# Reviewing a nanobody against a DUF2007 domain-containing protein

The starting design was a nanobody (VHH) set against helices, strands and loops of its target, a DUF2007 domain-containing protein from Myxococcota.

Target sequence: MREAPLPTRAPVPACIHPQTFKYFFHRDTVTELWRRLAERYGTLKMNGAFRMMEIEGEHFFLRSVIGGNPITVIRKRSCTDAAIAELHAIFGYEGPP

Starting design: QWQLVESGGGLVQAGGSLRLSCTASGFTFSDYIMGWYRQTAGNEREWVAFILPVGLSDYADSVKGRFTISRDNAKNTVYLQMNSLKPEDTAVYYCATVRVSYYYDYDPPLYWGQGTPVTVSS

In silico complex, binder last:
């Protein structure tokens, strides 16, 4: 199979932020995805002590272990369905906000 | 068998520069996040920098603005350019790697080389 499978998501059940999901990507697509996310949403920051990386956008945080996958999307109070729809288009995720 | 081989360490005066290199073999270099850690005697290894396959990078606050990480995917090599060196930069420097996570791979192991010592004298 030459095409990467579509991304999926799962809720983060212990998270205090509502509607927090982690998104799972194929390795071949996730490497370029972080470049696109940084171009659109903000500077990539890393914490090597905890092996984490993050982009803080206007409407959400994008967090991952240093491996870059899965990506946890933590919504800020300012987040709208439109902001998530845009993010989903960049992710290639075809589910609801 | 994969391998990480560091080089470029040595003795340097404060204010000077060194360039560390790490050449990788035995794996697909473009699938891996590369980085550097350092360790002083009696302490845990401290993160210095990471660089993604696509070139995005970040640094520990203590080295930001003085150190630059870069990679050459064609040569399977990651570099650490260390400028404005201080005595507190004295450590053994380790090249490190983490595989870009495969689907459902949550916490891939950190893997590193044998280290290259750097001494910064006053």
């Amino acid at each position: 199979m030459r095409e990467a499978p579509l991304p999926t998501r799962a809720p983060v059940p212990a998270c205090i932020h509502p509607q927090t999901f982690k998104y799972f990507f194929h390795r071949d697509t996730v490497t370029e995805l972080w470049r696109r996310l940084a171009e659109r949403y903000g500077t990539l920051k890393m914490n090597g002590a905890f092996r984490m990386m993050e982009i803080e956008g206007e409407h959400f945080f994008l967090r991952s272990v240093i491996g870059g996958n899965p990506i946890t999307v933590i919504r800020k109070r300012s987040c709208t369905d439109a902001a998530i729809a845009e993010l989903h288009a960049i992710f290639g995720y075809e589910g609801p906000p | 068998q994969w391998q990480l081989v560091e080089s470029g360490g040595g003795l340097v005066q404060a204010g000077g520069s060194l360039r560390l290199s790490c050449t990788a073999s035995g794996f697909t270099f473009s699938d891996y996040i590369m980085g550097w850690y350092r360790q002083t005697a009696g302490n845990e290894r401290e993160w210095v920098a990471f660089i993604l396959p696509v070139g995005l990078s970040d640094y520990a606050d203590s080295v930001k603005g003085r150190f630059t990480i870069s990679r050459d995917n064609a040569k399977n090599t990651v570099y650490l350019q260390m400028n404005s060196l201080k005595p507190e930069d004295t450590a053994v420097y380790y090249c490190a790697t983490v595989r870009v996570s495969y689907y459902y791979d949550y916490d891939p192991p950190l893997y590193w080389g044998q280290g290259t010592p750097v001494t910064v004298s006053s």

All structures and effects on binding described here came from computation, not experiment. Residues are numbered sequentially along each chain, rather than by an antibody scheme.

The binder's CDR2 rested F50, L52 and L56 on a largely hydrophobic surface that included target W34, L44, M46, M53 and I66. Beside it, framework Y37 and W47 met the target around G48. CDR3 ran past target R27, G67 and F24, and its D107 formed a salt bridge with target R51. Each variant was built on the best design so far, called the baseline.

## V98→Y/V100→T

With V98→Y/V100→T, the binder was predicted to hold the target far less tightly. In CDR3, V98 had rested on target I66, and V100 on target R27 and T31. The variant could not be placed reliably, so its contacts were unknown. A bulky tyrosine may have crowded the site, but its effect could not be separated from the threonine's. Neither was kept.

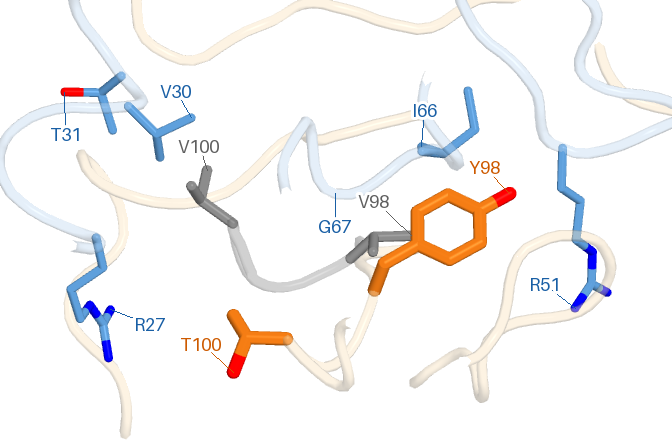
V98→Y/V100→T near target R27, T31 and I66, with old side chains in gray, new ones in orange and target residues in blue. The close-ups each come from a single predicted structure, whose polar contacts are dashed; the text follows the consensus of the predictions, so the two can differ.

## S101→G

By the model's reckoning, the S101→G variant was a stronger binder than the baseline, which it replaced. This CDR3 serine had lain against target G67 and N69 and hydrogen-bonded to both through its backbone. Glycine gave up the packing but kept the bonds. The side chain therefore seemed dispensable, and glycine's wider range of backbone angles may have eased the fit against the target loop.

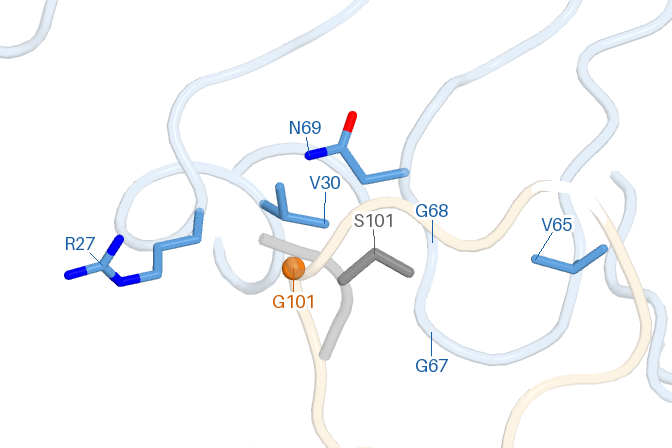
S101→G beside target G67, G68 and N69.

## G101→D

Once G101→D was in the sequence, predicted affinity was lower. Aspartate lost the backbone hydrogen bonds to target G67 and N69 and lay against target R27 instead. A larger, charged side chain was probably hard to accommodate where the two backbones met. Glycine stayed.

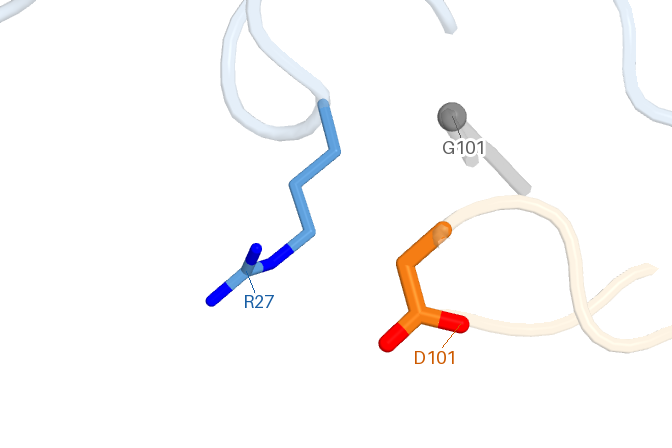
G101→D and target R27, with the old binder laid onto the new pose.

## F50→N/P53→T

Benchmarked against the baseline, the F50→N/P53→T variant ranked lower for predicted binding and was dropped. In CDR2, the F50 ring had spanned target M46, G48 and I66, whereas asparagine reached only M46. Threonine only grazed target T31, where proline had sat, and binder Y37 and P108 lost hydrogen bonds to the target. Either the missing aromatic surface or the loss of proline's rigidity could have loosened the fit.

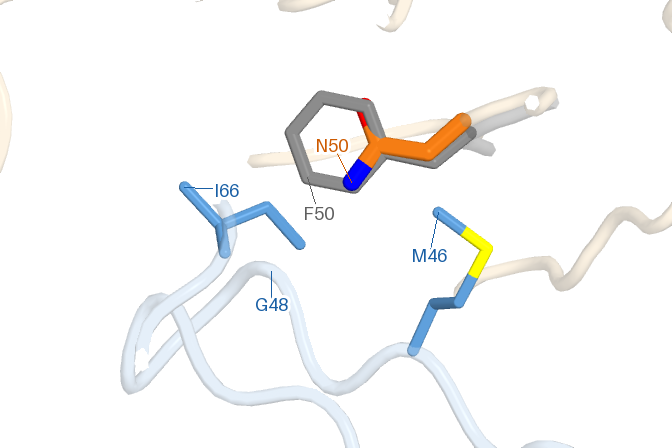
F50→N with target M46, G48 and I66.

## V54→G

With V54→G, the modelled binder appeared to hold the target about as tightly as before. The CDR2 valine had touched T31 and R35 on a target helix, while glycine scarcely reached T31. That packing may have been worth little, or added flexibility may have offset its loss. The baseline kept valine.

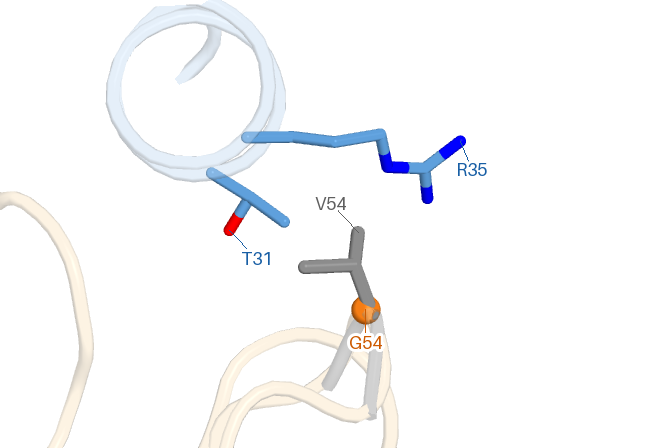
V54→G beside target T31 and R35.

## V54→N/L56→E

The model judged the V54→N/L56→E variant a weaker binder than the baseline, and it was set aside. Asparagine lost valine's contacts and found no stable partner. L56 had nestled against target A38 and L44, but glutamate only brushed L44 and M46. Since removing the valine side chain had been tolerated, a charge beside this hydrophobic surface was a plausible cause, though it was not tested alone.

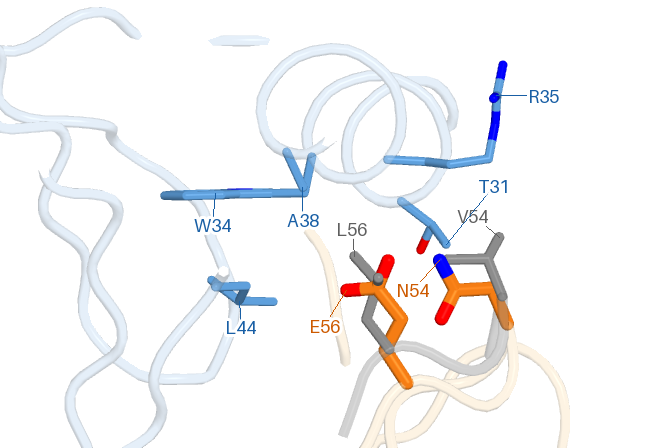
V54→N/L56→E among target T31, R35, A38 and L44.

## L56→I/G101→T

Once L56→I/G101→T was in place, expected affinity fell steeply, and the baseline stood. No reliable binding orientation emerged to show what became of leucine's contacts with target A38 and L44, or glycine's bonds to target G67 and N69. Both new residues branch close to the backbone, which could have disturbed either CDR2 packing or the close approach of CDR3.

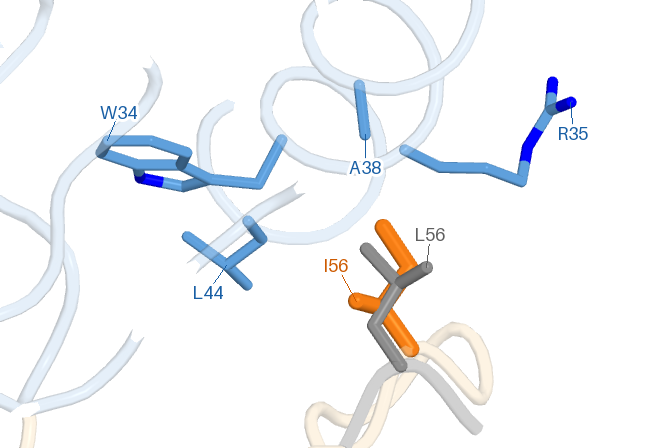
L56→I near target W34, A38 and L44.

## Y102→F/Y103→F

Set against the baseline, the Y102→F/Y103→F variant ranked about equally for computed binding. Binder residue 102 still lay on target R27, and residue 103 kept target F24 while adding N69. The two CDR3 hydroxyl groups thus seemed to contribute little overall. The pair was not carried forward.

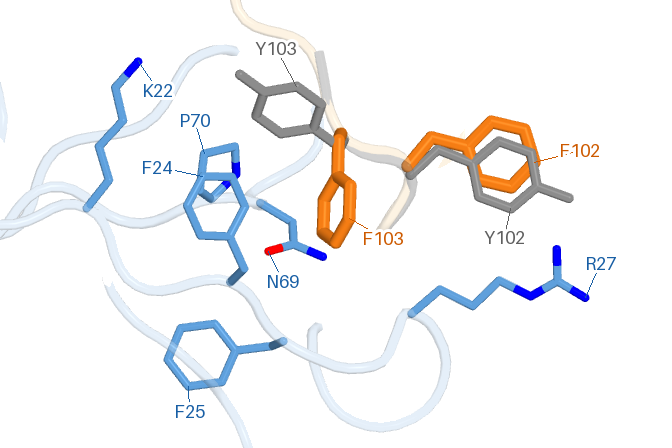
Y102→F/Y103→F with target F24, R27 and N69.

## L56→W/S57→I

With L56→W/S57→I, the binder was predicted to bind less tightly, so neither mutation was retained. Tryptophan kept leucine's contacts with target A38 and L44 and added W34 and R35, while isoleucine lost serine's faint touch on target L44 and M46. Elsewhere, binder W47 came away from target M46 and N47, and binder L52 from target L44. The added bulk in CDR2 may have pushed these neighbours out of place.

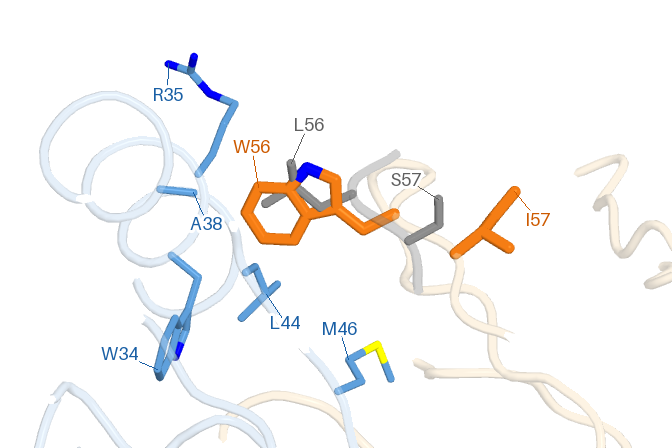
L56→W/S57→I among target W34, R35, A38, L44 and M46.

## L52→N/P53→N

In the model's estimate, the L52→N/P53→N variant was a far weaker binder than the baseline and was discarded. L52 had sat against target L44 and M46, and P53 against target T31. The new complex was too uncertain to interpret. Polar asparagines would be expected to suit that surface poorly, and removing proline might also have reshaped CDR2.

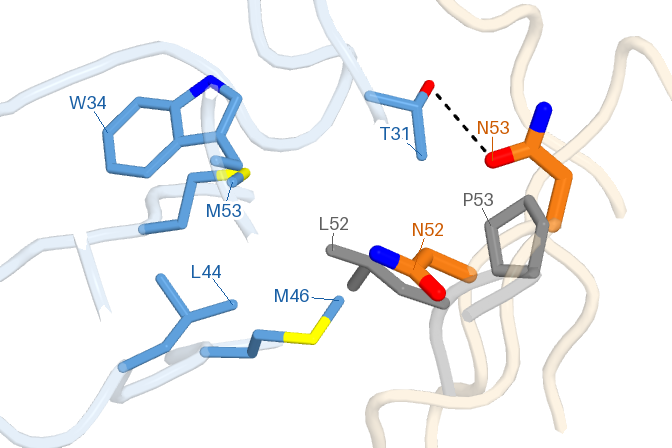
L52→N/P53→N near target T31, W34, L44, M46 and M53.

## S57→D/Y102→D

Once S57→D/Y102→D was in the sequence, predicted affinity was higher, and this variant became the baseline. Where tyrosine had simply leaned on target R27, D102 formed a salt bridge with it. Binder R99 also gained contact with R27 and a salt bridge to target D28. D57, like the serine before it, hardly touched the target. Charge pairing in CDR3 was the likelier explanation, although neither mutation was tried alone.

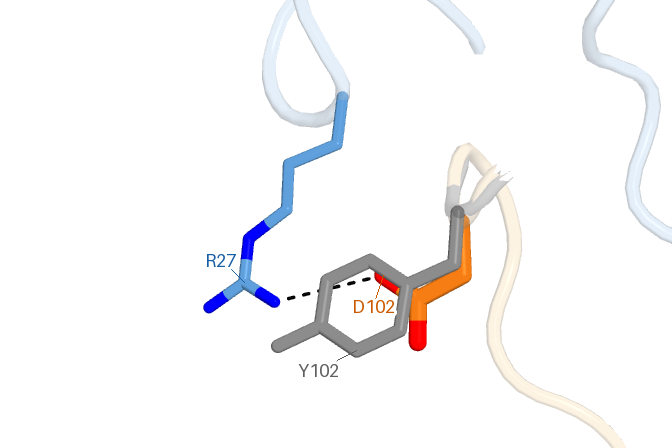
Y102→D beside target R27.

## L110→F

Compared with the new baseline, the L110→F variant ranked about level for predicted binding. Both side chains lay against target R51 from the end of CDR3, though binder P108 lost its backbone hydrogen bond to that arginine. The ring offered no evident net advantage, and leucine remained.

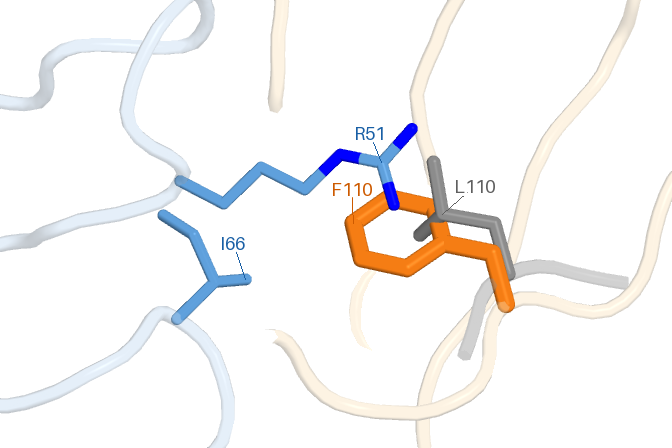
L110→F with target R51 and I66.

## V98→I/Y103→G

With V98→I/Y103→G, the modelled binder appeared to grip the target more tightly, and both mutations joined the baseline. Isoleucine kept valine's contact with target I66. Y103 had rested on target F24 and P70, whereas glycine only skimmed F24, F25 and N69. Contacts shifted elsewhere too: binder I33 reached target G67, L52 traded target M46 for W34, and R99 lost its bridge to target D28. Fuller packing at 98 or a more pliable CDR3 may have helped, but the contacts did not clearly explain the gain.

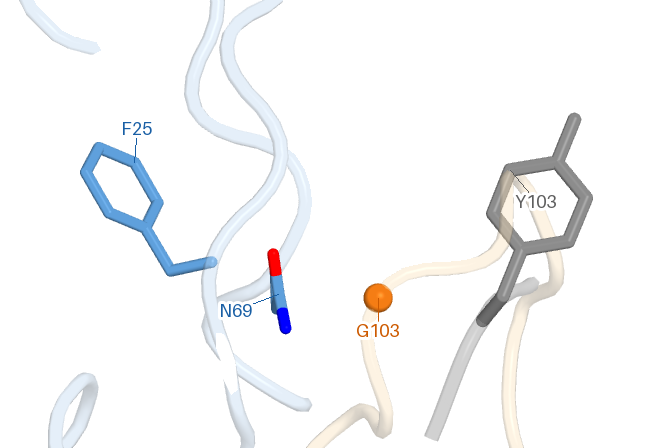
Y103→G near target F25 and N69, with the old binder laid onto the new pose.

## V54→I

By the model's account, the V54→I variant was a weaker binder than the baseline. Isoleucine held on to target R35 but lost T31. Binder L52 and L56 both slipped off target W34, and L56 also left target A38. Even one extra carbon may have shifted CDR2 against the helix, at a position that had earlier tolerated shrinking. Valine was retained.

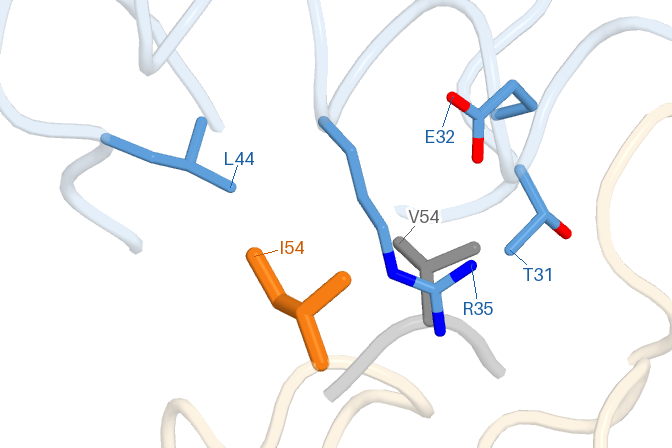
V54→I with target T31, E32, R35 and L44.

## V54→A/G103→Y

Once V54→A/G103→Y was introduced, computed affinity dropped, and the baseline was left as it was. Alanine lost target T31 and scarcely reached R35. The restored tyrosine lay against target F24, F25 and N69 and hydrogen-bonded to the F25 backbone, while binder I33 lost target G67 and L52 lost target W34. This reversed several shifts seen with V98→I/Y103→G, suggesting that residue 103 influenced how the whole binder sat, though alanine may have shared in the cost.

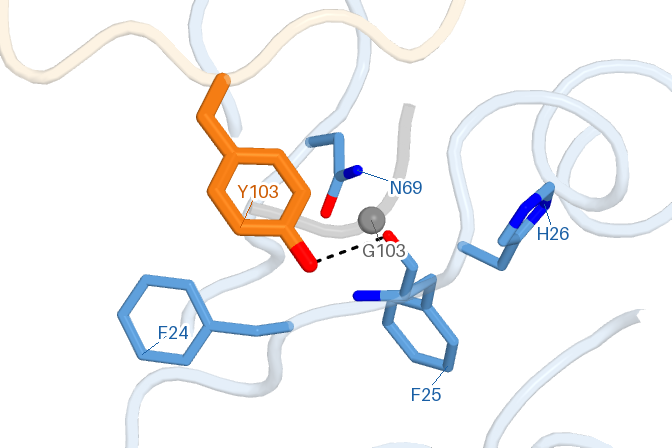
G103→Y near target F24, F25 and N69, with the old binder laid onto the new pose.

## I33→Y/P109→D

Benchmarked against the baseline, the I33→Y/P109→D variant ranked lower for predicted binding and was not adopted. In CDR1, tyrosine kept isoleucine's contacts with target I66 and G67, added M46 and M53, and hydrogen-bonded to the G68 backbone. In CDR3, aspartate lost proline's slight touch on target R51. Binder L52, L56 and D107 lost target M53, W34 and V65, respectively. Tyrosine may have competed with CDR2 for space, or CDR3 may have needed proline's constraint.

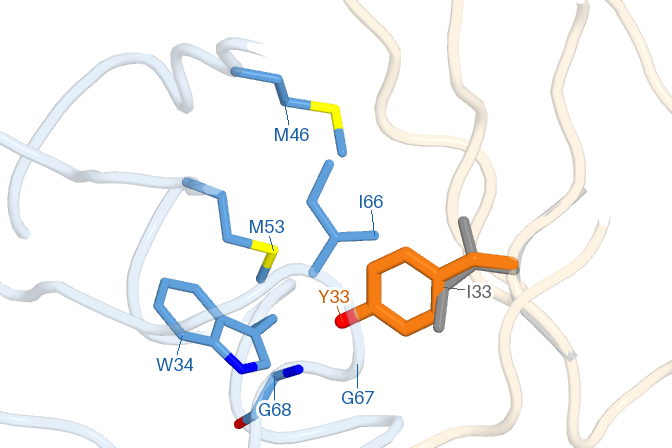
I33→Y among target M46, M53, I66, G67 and G68.

## The final design

The best design carried S57→D/V98→I/S101→G/Y102→D/Y103→G. It ranked far above the starting design for predicted binding, and its interface was modelled with confidence.

Final design: QWQLVESGGGLVQAGGSLRLSCTASGFTFSDYIMGWYRQTAGNEREWVAFILPVGLDDYADSVKGRFTISRDNAKNTVYLQMNSLKPEDTAVYYCATIRVGDGYDYDPPLYWGQGTPVTVSS

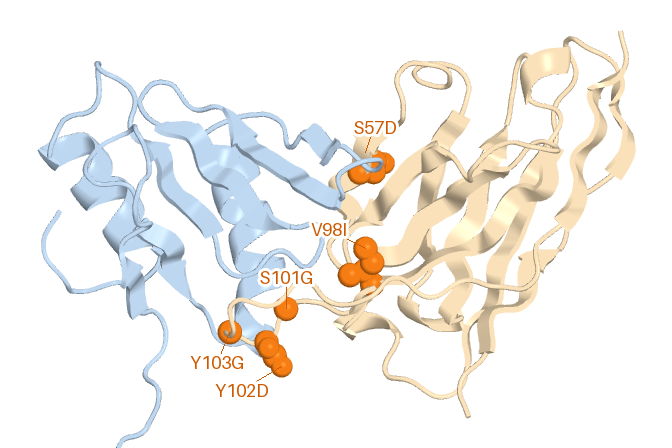
The whole final complex, with the target in pale blue, the binder in pale orange and side chains that differ from the start as orange spheres.

## What this target wants from a binder

The predictions favored hydrophobic side chains at binder F50, L52 and L56, covering target W34, L44, M46, M53 and I66, with I33 and I98 also meeting target I66. Binder Y37, W47 and D58 supported this patch but were never varied. At binder position 54, valine and glycine did about equally well, while isoleucine did worse.

In CDR3, they favored glycine at 101, with its backbone bonded to target G67 and N69. Aspartate at 102 and glycine at 103 also featured in gains, each as half of a pair. Acidic side chains faced the target's basic ones in the final model, where binder D102, D105 and D107 bridged to target R27, K22 and R51, respectively.

The predictions argued against polar replacements in the hydrophobic part of CDR2, larger side chains at 101, and big aromatics at 33, 56 or 98, although most of that evidence came from paired mutations. New contacts at a mutated residue were a poor guide to predicted binding when other binder residues lost theirs.